Substitutions in a minibinder against a Cytophagales putative membrane protein

The target was a putative membrane protein from Cytophagales.

Target sequence: MKKMTWNALLLACMFAAVSCNTSSDNDSKDAAEEQNEATFDDSNMEDDAEFAVAAADGGMMEVQLGELAQSKGSSQAVKDFGKMMADDHGKANTELKALAQQKNITLPTTLSDKSQKMYDDLSKKTGKDFDKDYMSHMVDDHKDDIDKFQKQADNGNDPDLKSWAANKVPTLKQHLEKAQSVRDAVK

Starting minibinder sequence: MNPQEIVAELQKRHDKDDPEEVQFIEFLTALVDLAVKEDDIAHKKFVYTIGVNLAKSYIANHPDVSEEIKALLEELIVEMEKEIAQ

The two are predicted to dock like this:
């Protein structure tokens, strides 16, 4: 390796430090967030992009967990709920990908480490333990999603992502009510 | 042609060596398929509206798109707008 001048070494360290931004090494969600911060720097779209990234990660997780529930659910009600999750969030994911492309928003393409861990932890459970933990998680996730989607609908800057979030809130509320009913039944 | 027939022609004719066009046609096809299968009329119109905006944005941002693909996209926009207006 050629010896570098002080200035060239400083530039190499700056590029190495930027390349060693270890948060970009973690997962697809973190990488998408970093890209969108660069894309929308000095723009009011940064918060809209953050919402879209979180929605994409959560939507992928809910489809995969829904598929898992269809195969592993002990109760038929849990299997049916899982199918509804895979179907409804699958449709929402299709819409969000199109909206993100139109708006030059980068989305994650694989589950975040947190979402993958949730999937892995549930995949190890069987029988009634799977049913209870899956339904408990679905209740908590949908409460969180309703809050986030309502905030985007009310306070977002991009009119299309506001409209999309508003369009999803009634469905998320129906999901929550169903999740609570099934959770209570599988206890 | 109806929207499903137009996206089928787009699938046959688009530039397979342009990864951005490939992804766009994939997303547009998925939206049209979703809208066709949707039983709720308000949601069907909502999905077609996303499709119209996606197709218009692609044309605006890709002035080098082939005339054949552009003509199919313009026809698709017209047909999706008819579905929205019903």
């Amino acid at each position: 390796m050629k010896k570098m001048t002080w200035n060239a070494l400083l530039l190499a360290c700056m590029f190495a430090a930027v390349s060693c931004n270890t948060s970009s090494d973690n997962d697809s969600k973190d990488a998408a967030e970093e890209q969108n911060e660069a894309t929308f720097d000095d723009s009011n779209m940064e918060d809209d992009a953050e919402f879209a990234v979180a929605a994409a990660d959560g939507g992928m997780m809910e489809v995969q967990l829904g598929e898992l529930a269809q195969s592993k659910g002990s109760s038929q009600a849990v299997k049916d709920f899982g199918k509804m999750m895979a179907d409804d969030h699958g449709k929402a994911n299709t819409e969000l990908k199109a909206l993100a492309q139109q708006k030059n928003i980068t989305l994650p393409t694989t589950l975040s480490d947190k979402s993958q861990k949730m999937y892995d932890d549930l995949s190890k459970k069987t029988g009634k333990d799977f049913d209870k933990d899956y339904m408990s998680h679905m209740v908590d996730d949908h409460k969180d999603d309703i809050d986030k989607f309502q905030k985007q609908a009310d306070n977002g800057n991009d009119p299309d992502l506001k409209s999309w979030a508003a369009n999803k809130v009634p469905t998320l509320k129906q999901h929550l009510e169903k999740a609570q009913s099934v959770r209570d039944a599988v206890k | 042609m109806n929207p499903q027939e137009i996206v089928a022609e787009l699938q046959k004719r688009h530039d397979k060596d342009d990864p951005e066009e490939v992804q766009f046609i994939e997303f547009l096809t998925a939206l049209v398929d979703l809208a066709v299968k949707e039983d709720d009329i308000a949601h069907k119109k909502f999905v077609y509206t996303i499709g119209v905006n996606l197709a218009k944005s692609y044309i605006a941002n890709h002035p080098d798109v082939s005339e054949e693909i552009k003509a199919l996209l313009e026809e698709l926009i017209v047909e999706m707008e008819k579905e929205i207006a019903q």

Nothing was measured at the bench; every structure and every effect described here is a computer prediction.

Round 1 made L34->I in helix 2 of the binder, and predicted affinity decreased. The leucine had rested against target K91, T94 and E95, whereas isoleucine reached only K91 and T94. Binder I50 also lost contact with target E95, and binder L54 with target Q101. The two side chains are equal in size, so branching closer to the backbone probably made for a poorer fit. The starting design remained the parent sequence.

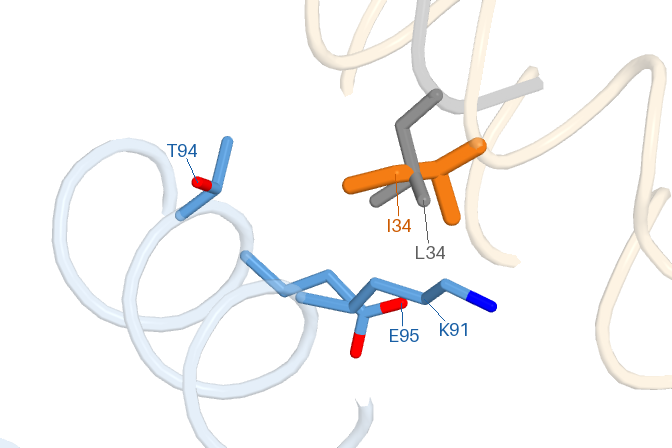
L34->I beside target K91, T94 and E95, with the old side chain in gray, the new one in orange and target residues in blue. Throughout, dashed lines are the polar contacts of just the one model drawn; some don't hold up in repeat predictions, and the text doesn't count them.

Round 2 combined E20->S + L34->K + F46->L. Predicted affinity decreased sharply, and the set was dropped. In the parent sequence, binder E20 grazed target Q101, binder L34 lay against target K91, T94 and E95, and binder F46, in helix 3, met target W164 and N167. The variant could not be placed reliably on the target. A positive charge beside K91 and the loss of an aromatic partner for W164 were both plausible causes, but neither was isolated.

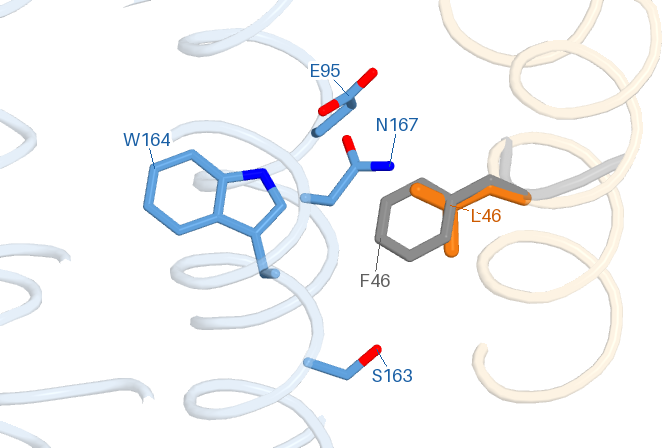
F46->L with target E95, S163, W164 and N167, the variant overlaid on the earlier design's pose.

In round 3, V47->Q in helix 3 increased predicted affinity. Valine had simply touched target E95, while glutamine kept that contact and added a hydrogen bond to it. An amide can donate to a carboxylate, and this may have outweighed the contacts lost between binder L31 and target A98 and between binder L34 and target E95. The variant became the parent sequence.

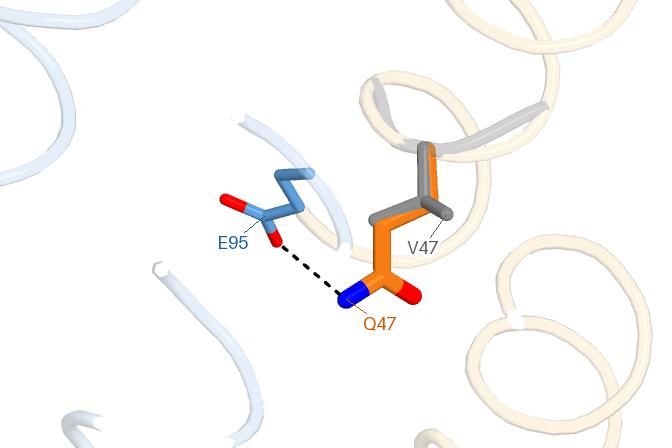
V47->Q next to target E95, the old binder overlaid on the new pose.

Round 4 tested F24->L in helix 2 and gave a large decrease in predicted affinity. Phenylalanine had only brushed target Q101, and leucine made no lasting contact, yet the binder moved on the target. Binder L31 and I50 picked up target A98 as binder L54 lost it, while target E95 lost its contact with binder L31 and its hydrogen bond with binder H43. The cost seemed to come from this wider rearrangement. F24 was kept.

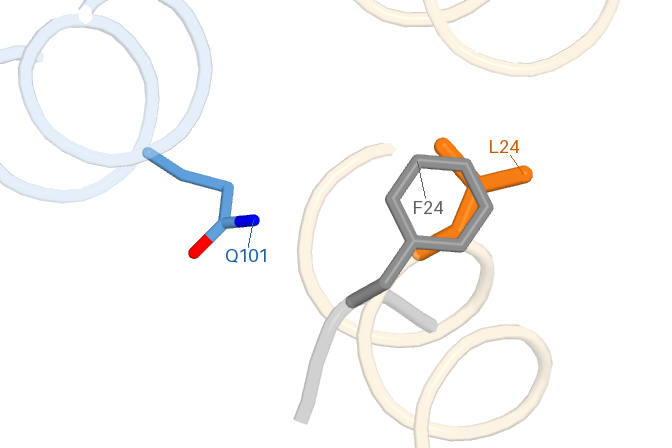
F24->L shown with target Q101.

Round 5 introduced I50->F in helix 3, which decreased predicted affinity steeply. Isoleucine had fitted against target E95 and L99, and with phenylalanine no dependable arrangement of the complex emerged. Both residues are hydrophobic, so the likely difficulty was a rigid ring too bulky for the space. The parent sequence stood.

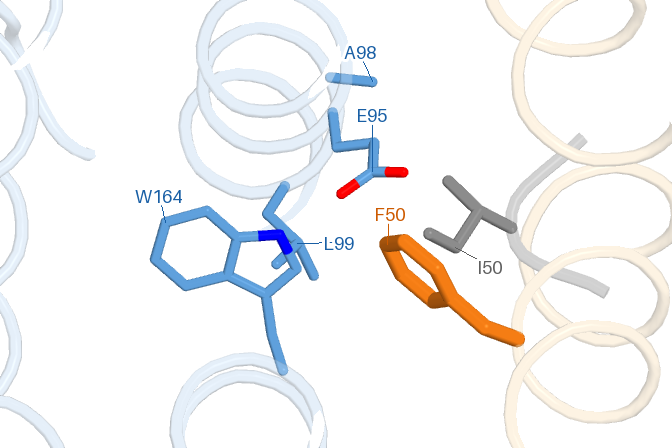
I50->F among target E95, A98, L99 and W164.

With L31->F in round 6, predicted affinity decreased greatly. In the parent sequence this helix 2 leucine leaned on target E95, whose side chain offers a short hydrocarbon stretch below its charged tip. The variant had no well-defined position on the target, possibly because the larger ring held the helices apart. Leucine stayed.

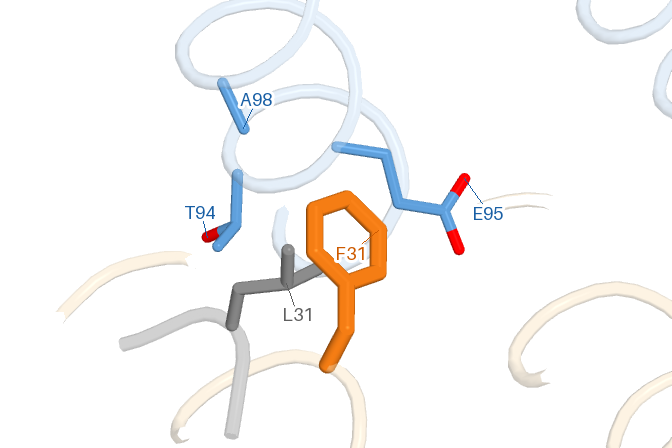
L31->F with target T94, E95 and A98.

Round 7, H43->D in helix 3, left predicted affinity essentially unchanged. Histidine had formed a hydrogen bond with target E95, and aspartate held no consistent contact with the target. That bond was apparently dispensable in this background, perhaps because binder Q47 also bonded to E95. The substitution was not carried forward.

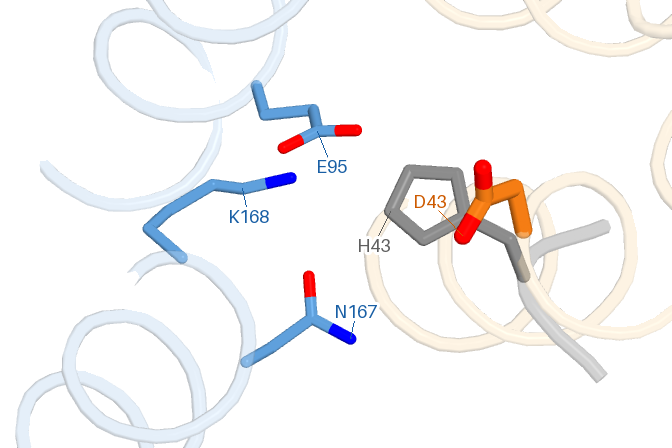
H43->D alongside target E95, N167 and K168.

Round 8 made L31->S, and a large decrease in predicted affinity followed. Where leucine had lain against target E95, the small polar serine left the binder without a reliable placement. Taken with round 6, this suggested that the position needed a medium-sized nonpolar side chain, with serine supplying too little surface and phenylalanine too much bulk. The parent sequence was retained.

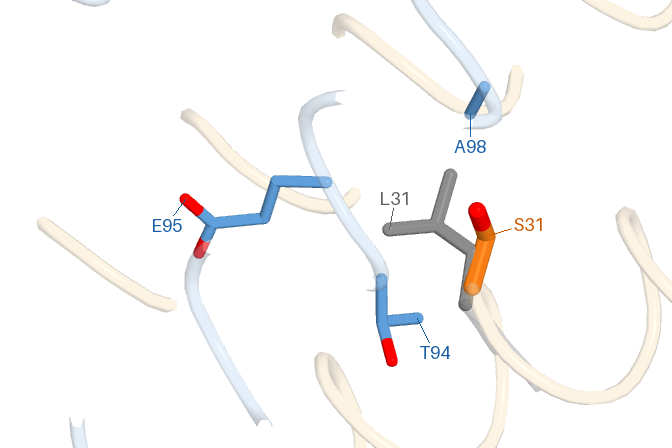
L31->S with target T94, E95 and A98, the variant superimposed on the earlier design's pose.

In round 9, N2->T made no appreciable difference to predicted affinity. The residue sat in a loop at the binder's N terminus, and neither asparagine nor threonine engaged the target in any sustained way, consistent with the neutral result. N2 was kept.

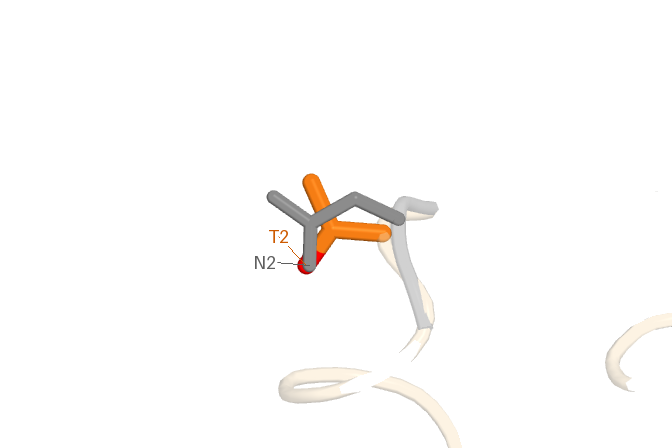
N2->T in the binder, with no target residue near enough to draw.

Round 10 brought together E38->D + F46->L + Q47->V, and predicted affinity decreased strongly. Beforehand, the binder's loop residue E38 had skimmed target K91, binder F46 had covered target S163, W164 and N167, and binder Q47 had hydrogen-bonded to target E95. Afterwards the complex could not be modelled with confidence. Valine at 47 undid the gain of round 3, although it had been compatible with a defined interface in the starting design. F46->L was shared with round 2, which made it a suspect without proving it responsible. None of these substitutions was kept.

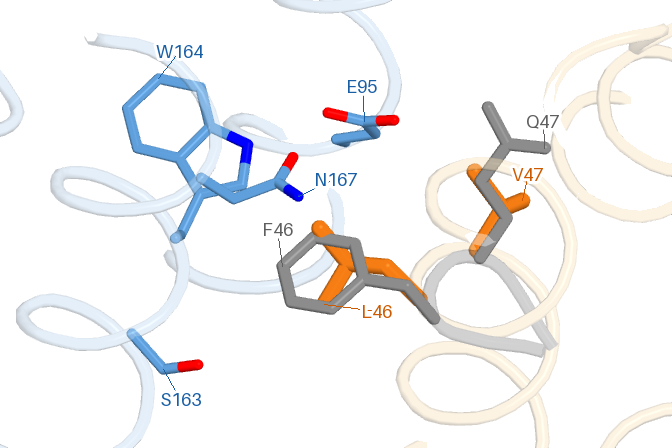
F46->L + Q47->V with target E95, S163, W164 and N167.

Round 11 tried I50->N. The decrease in predicted affinity was large, and the parent sequence stayed as it was. Isoleucine's contacts with target E95 and L99 gave way to an uncertain placement of the whole binder. Asparagine is not much smaller than isoleucine, so polarity was the more likely problem: an amide buried against L99 would give up water without gaining a bonding partner in that side chain.

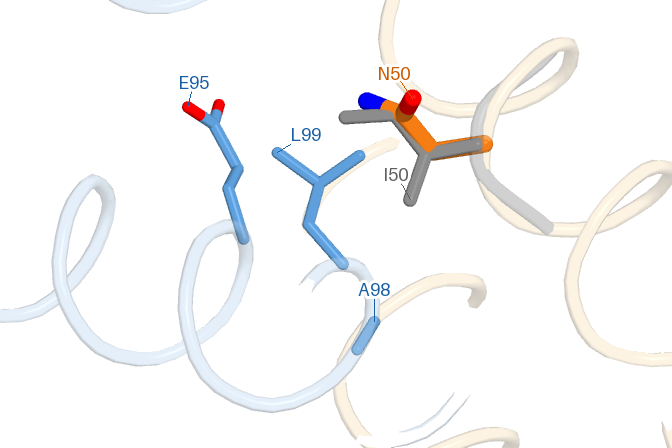
I50->N with target E95, A98 and L99, the variant set onto the earlier design's pose.

Round 12 placed F27->N in helix 2, and predicted affinity increased. The phenyl ring had lain across target K97 and Q101, whereas asparagine formed a hydrogen bond with Q101. Both target residues have polar ends, so a small amide able to pair with the glutamine plausibly suited this patch better than a hydrophobic ring. The new parent sequence carried F27->N + V47->Q.

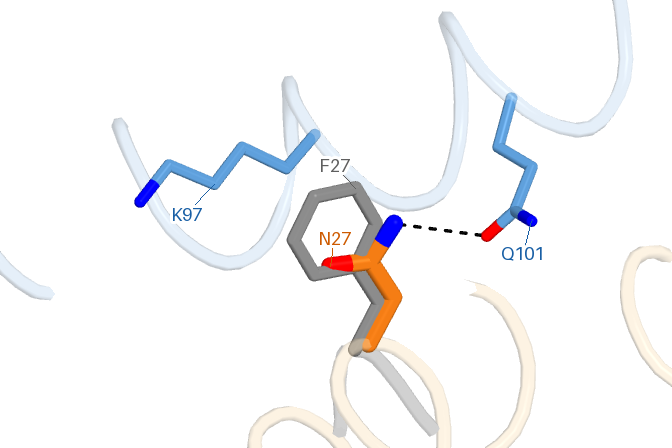
F27->N beside target K97 and Q101.

After H62->N in round 13, predicted affinity stayed about level. This binder loop position had no persistent contact with the target before or after the substitution, so there was little at the interface for it to alter. Histidine remained in the parent sequence.

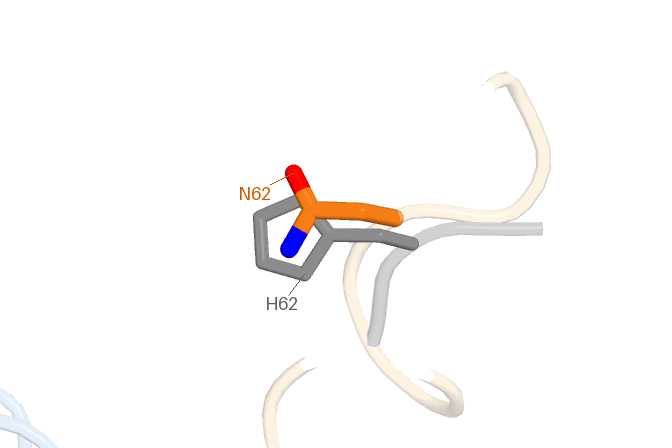
H62->N in the binder, with no target residue within drawing range.

In round 14, I50->V decreased predicted affinity. Valine, shorter by one carbon, still touched target L99 but no longer reached target E95, and binder F46 lost contact with target N167. The penalty was milder than those for phenylalanine and asparagine, as might be expected of a side chain that kept the branched, nonpolar character but underfilled the site. I50 was retained.

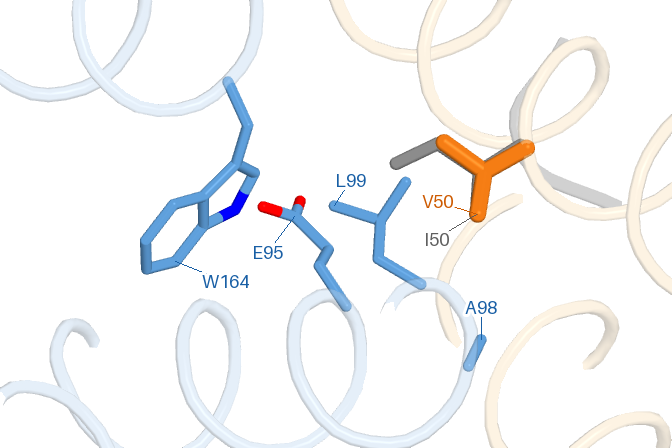
I50->V among target E95, A98, L99 and W164.

Round 15 applied Q23->D + N27->Y + Q47->R, with a steep decrease in predicted affinity. In helix 2 of the binder, D23 made only glancing contact with target Q101, as Q23 had. Tyrosine at 27 replaced the hydrogen bond to Q101 with ring contacts on target K97 and Q101, much like the original phenylalanine. Arginine at 47 stayed against target E95 and formed a salt bridge with it, but the binder shifted and its H43 lost the hydrogen bond to E95. The loss could not be assigned to any one substitution, though a new salt bridge evidently did not guarantee a gain. The set was discarded.

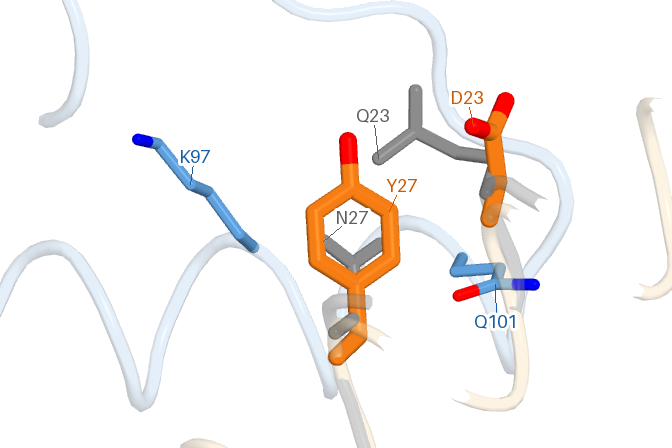
N27->Y + Q23->D with target K97 and Q101.

Round 16 consisted of F24->P + H43->Q + Q47->V and left predicted affinity roughly where it was. Proline touched target Q101, as phenylalanine did in the parent sequence. Glutamine at 43 hydrogen-bonded to target N167 in place of E95, and valine at 47 kept contact with E95 without the hydrogen bond. Binder L31 moved from target E95 to A98. Gains and losses may have cancelled, but the contacts did not settle this. The parent sequence was unchanged.

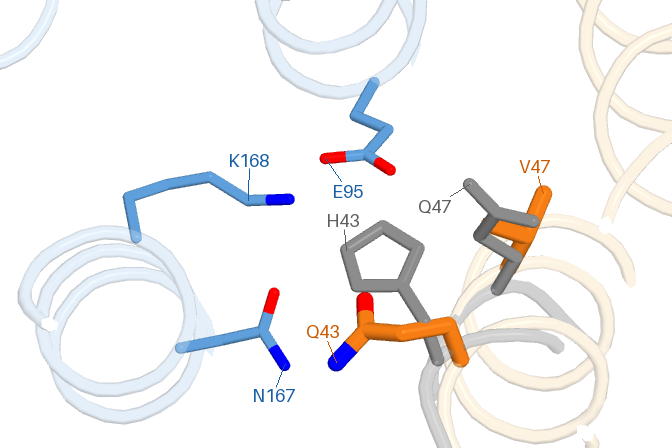
H43->Q + Q47->V with target E95, N167 and K168.

Round 17 joined F24->L + Q47->V + A71->G. Predicted affinity increased, and the variant became the parent sequence. Where binder F24 had rested on target Q101, L24 made a backbone hydrogen bond with it. Binder E20 gained a backbone hydrogen bond to Q101 as well, binder Q23 settled against Q101, and binder N27 reached target K97. Valine at 47 touched target E95 without bonding to it, binder L31 lost its contact with E95, and position 71 in helix 4 had no stable target contact as either alanine or glycine.

A closer seating of helix 2 around target Q101 was a reasonable explanation, but no single substitution could take the credit. F24->L alone had greatly decreased predicted affinity in round 4, and valine at 47 had trailed glutamine in round 3. Both of those comparisons were made with F27 in the binder, so the effects probably depended on the surrounding sequence.

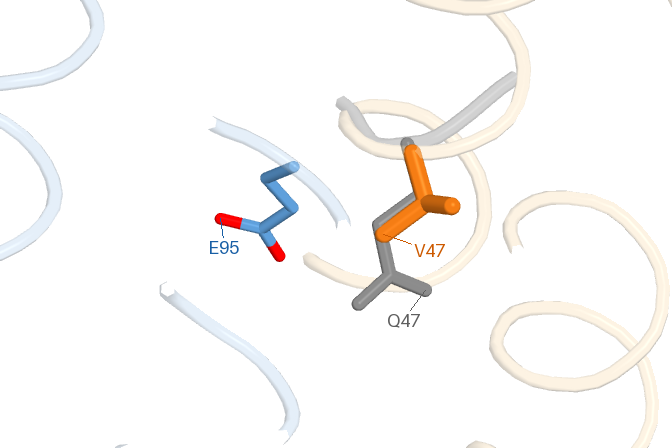
Q47->V next to target E95.

The round 17 variant was the best design overall, with a confidently modelled interface and a large increase in predicted affinity over the start. Because position 47 had returned to valine, it differed from the starting sequence by F24->L + F27->N + A71->G.

Final sequence: MNPQEIVAELQKRHDKDDPEEVQLIENLTALVDLAVKEDDIAHKKFVYTIGVNLAKSYIANHPDVSEEIKGLLEELIVEMEKEIAQ

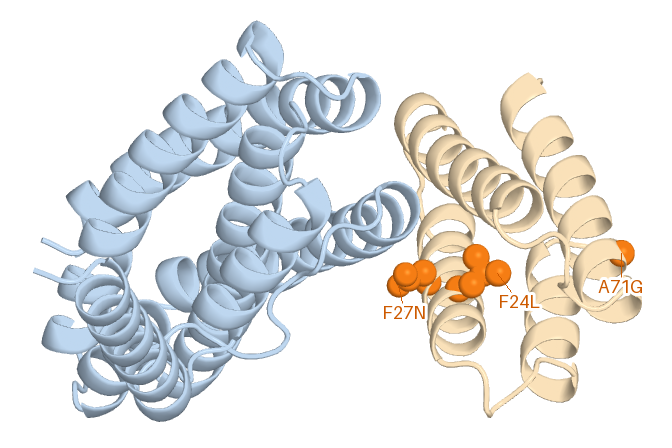
The whole final complex, with the target in pale blue, the binder in pale orange and the side chains that differ from the start as orange spheres.

For this target, the predictions favored a binder that laid closely fitted aliphatic side chains from helices 2 and 3 along the helical stretch from target K91 to Q102. In the final model, binder L31 met target T94 and A98, binder L34 met target K91, T94 and E95, and binder I50 met target E95 and L99. Leucine at 31 and 34 and isoleucine at 50 outranked every alternative tried. Binder F46 rested on target W164 and N167, where an aromatic ring appeared preferable, though it was replaced only alongside other substitutions. Binder L54 contacted target A98, Q101 and Q102 and was never varied.

Around that core, the predictions favored hydrogen bonds to target Q101, from a small amide at binder position 27 and, in the final design, through backbone bonds at positions 20 and 24. Positions 43 and 47, facing target E95, were more accommodating: glutamine at 47 helped on its own, yet valine served in the best design. Binder H43 ended up hydrogen-bonded to target E95 and K168 but had been replaceable earlier, and the salt bridge from binder E38 to target K91 was not tested separately. The changes to avoid, by these predictions, were aromatic bulk or small polar side chains at binder positions 31 and 50, a shorter side chain at 50, and branching near the backbone at 34.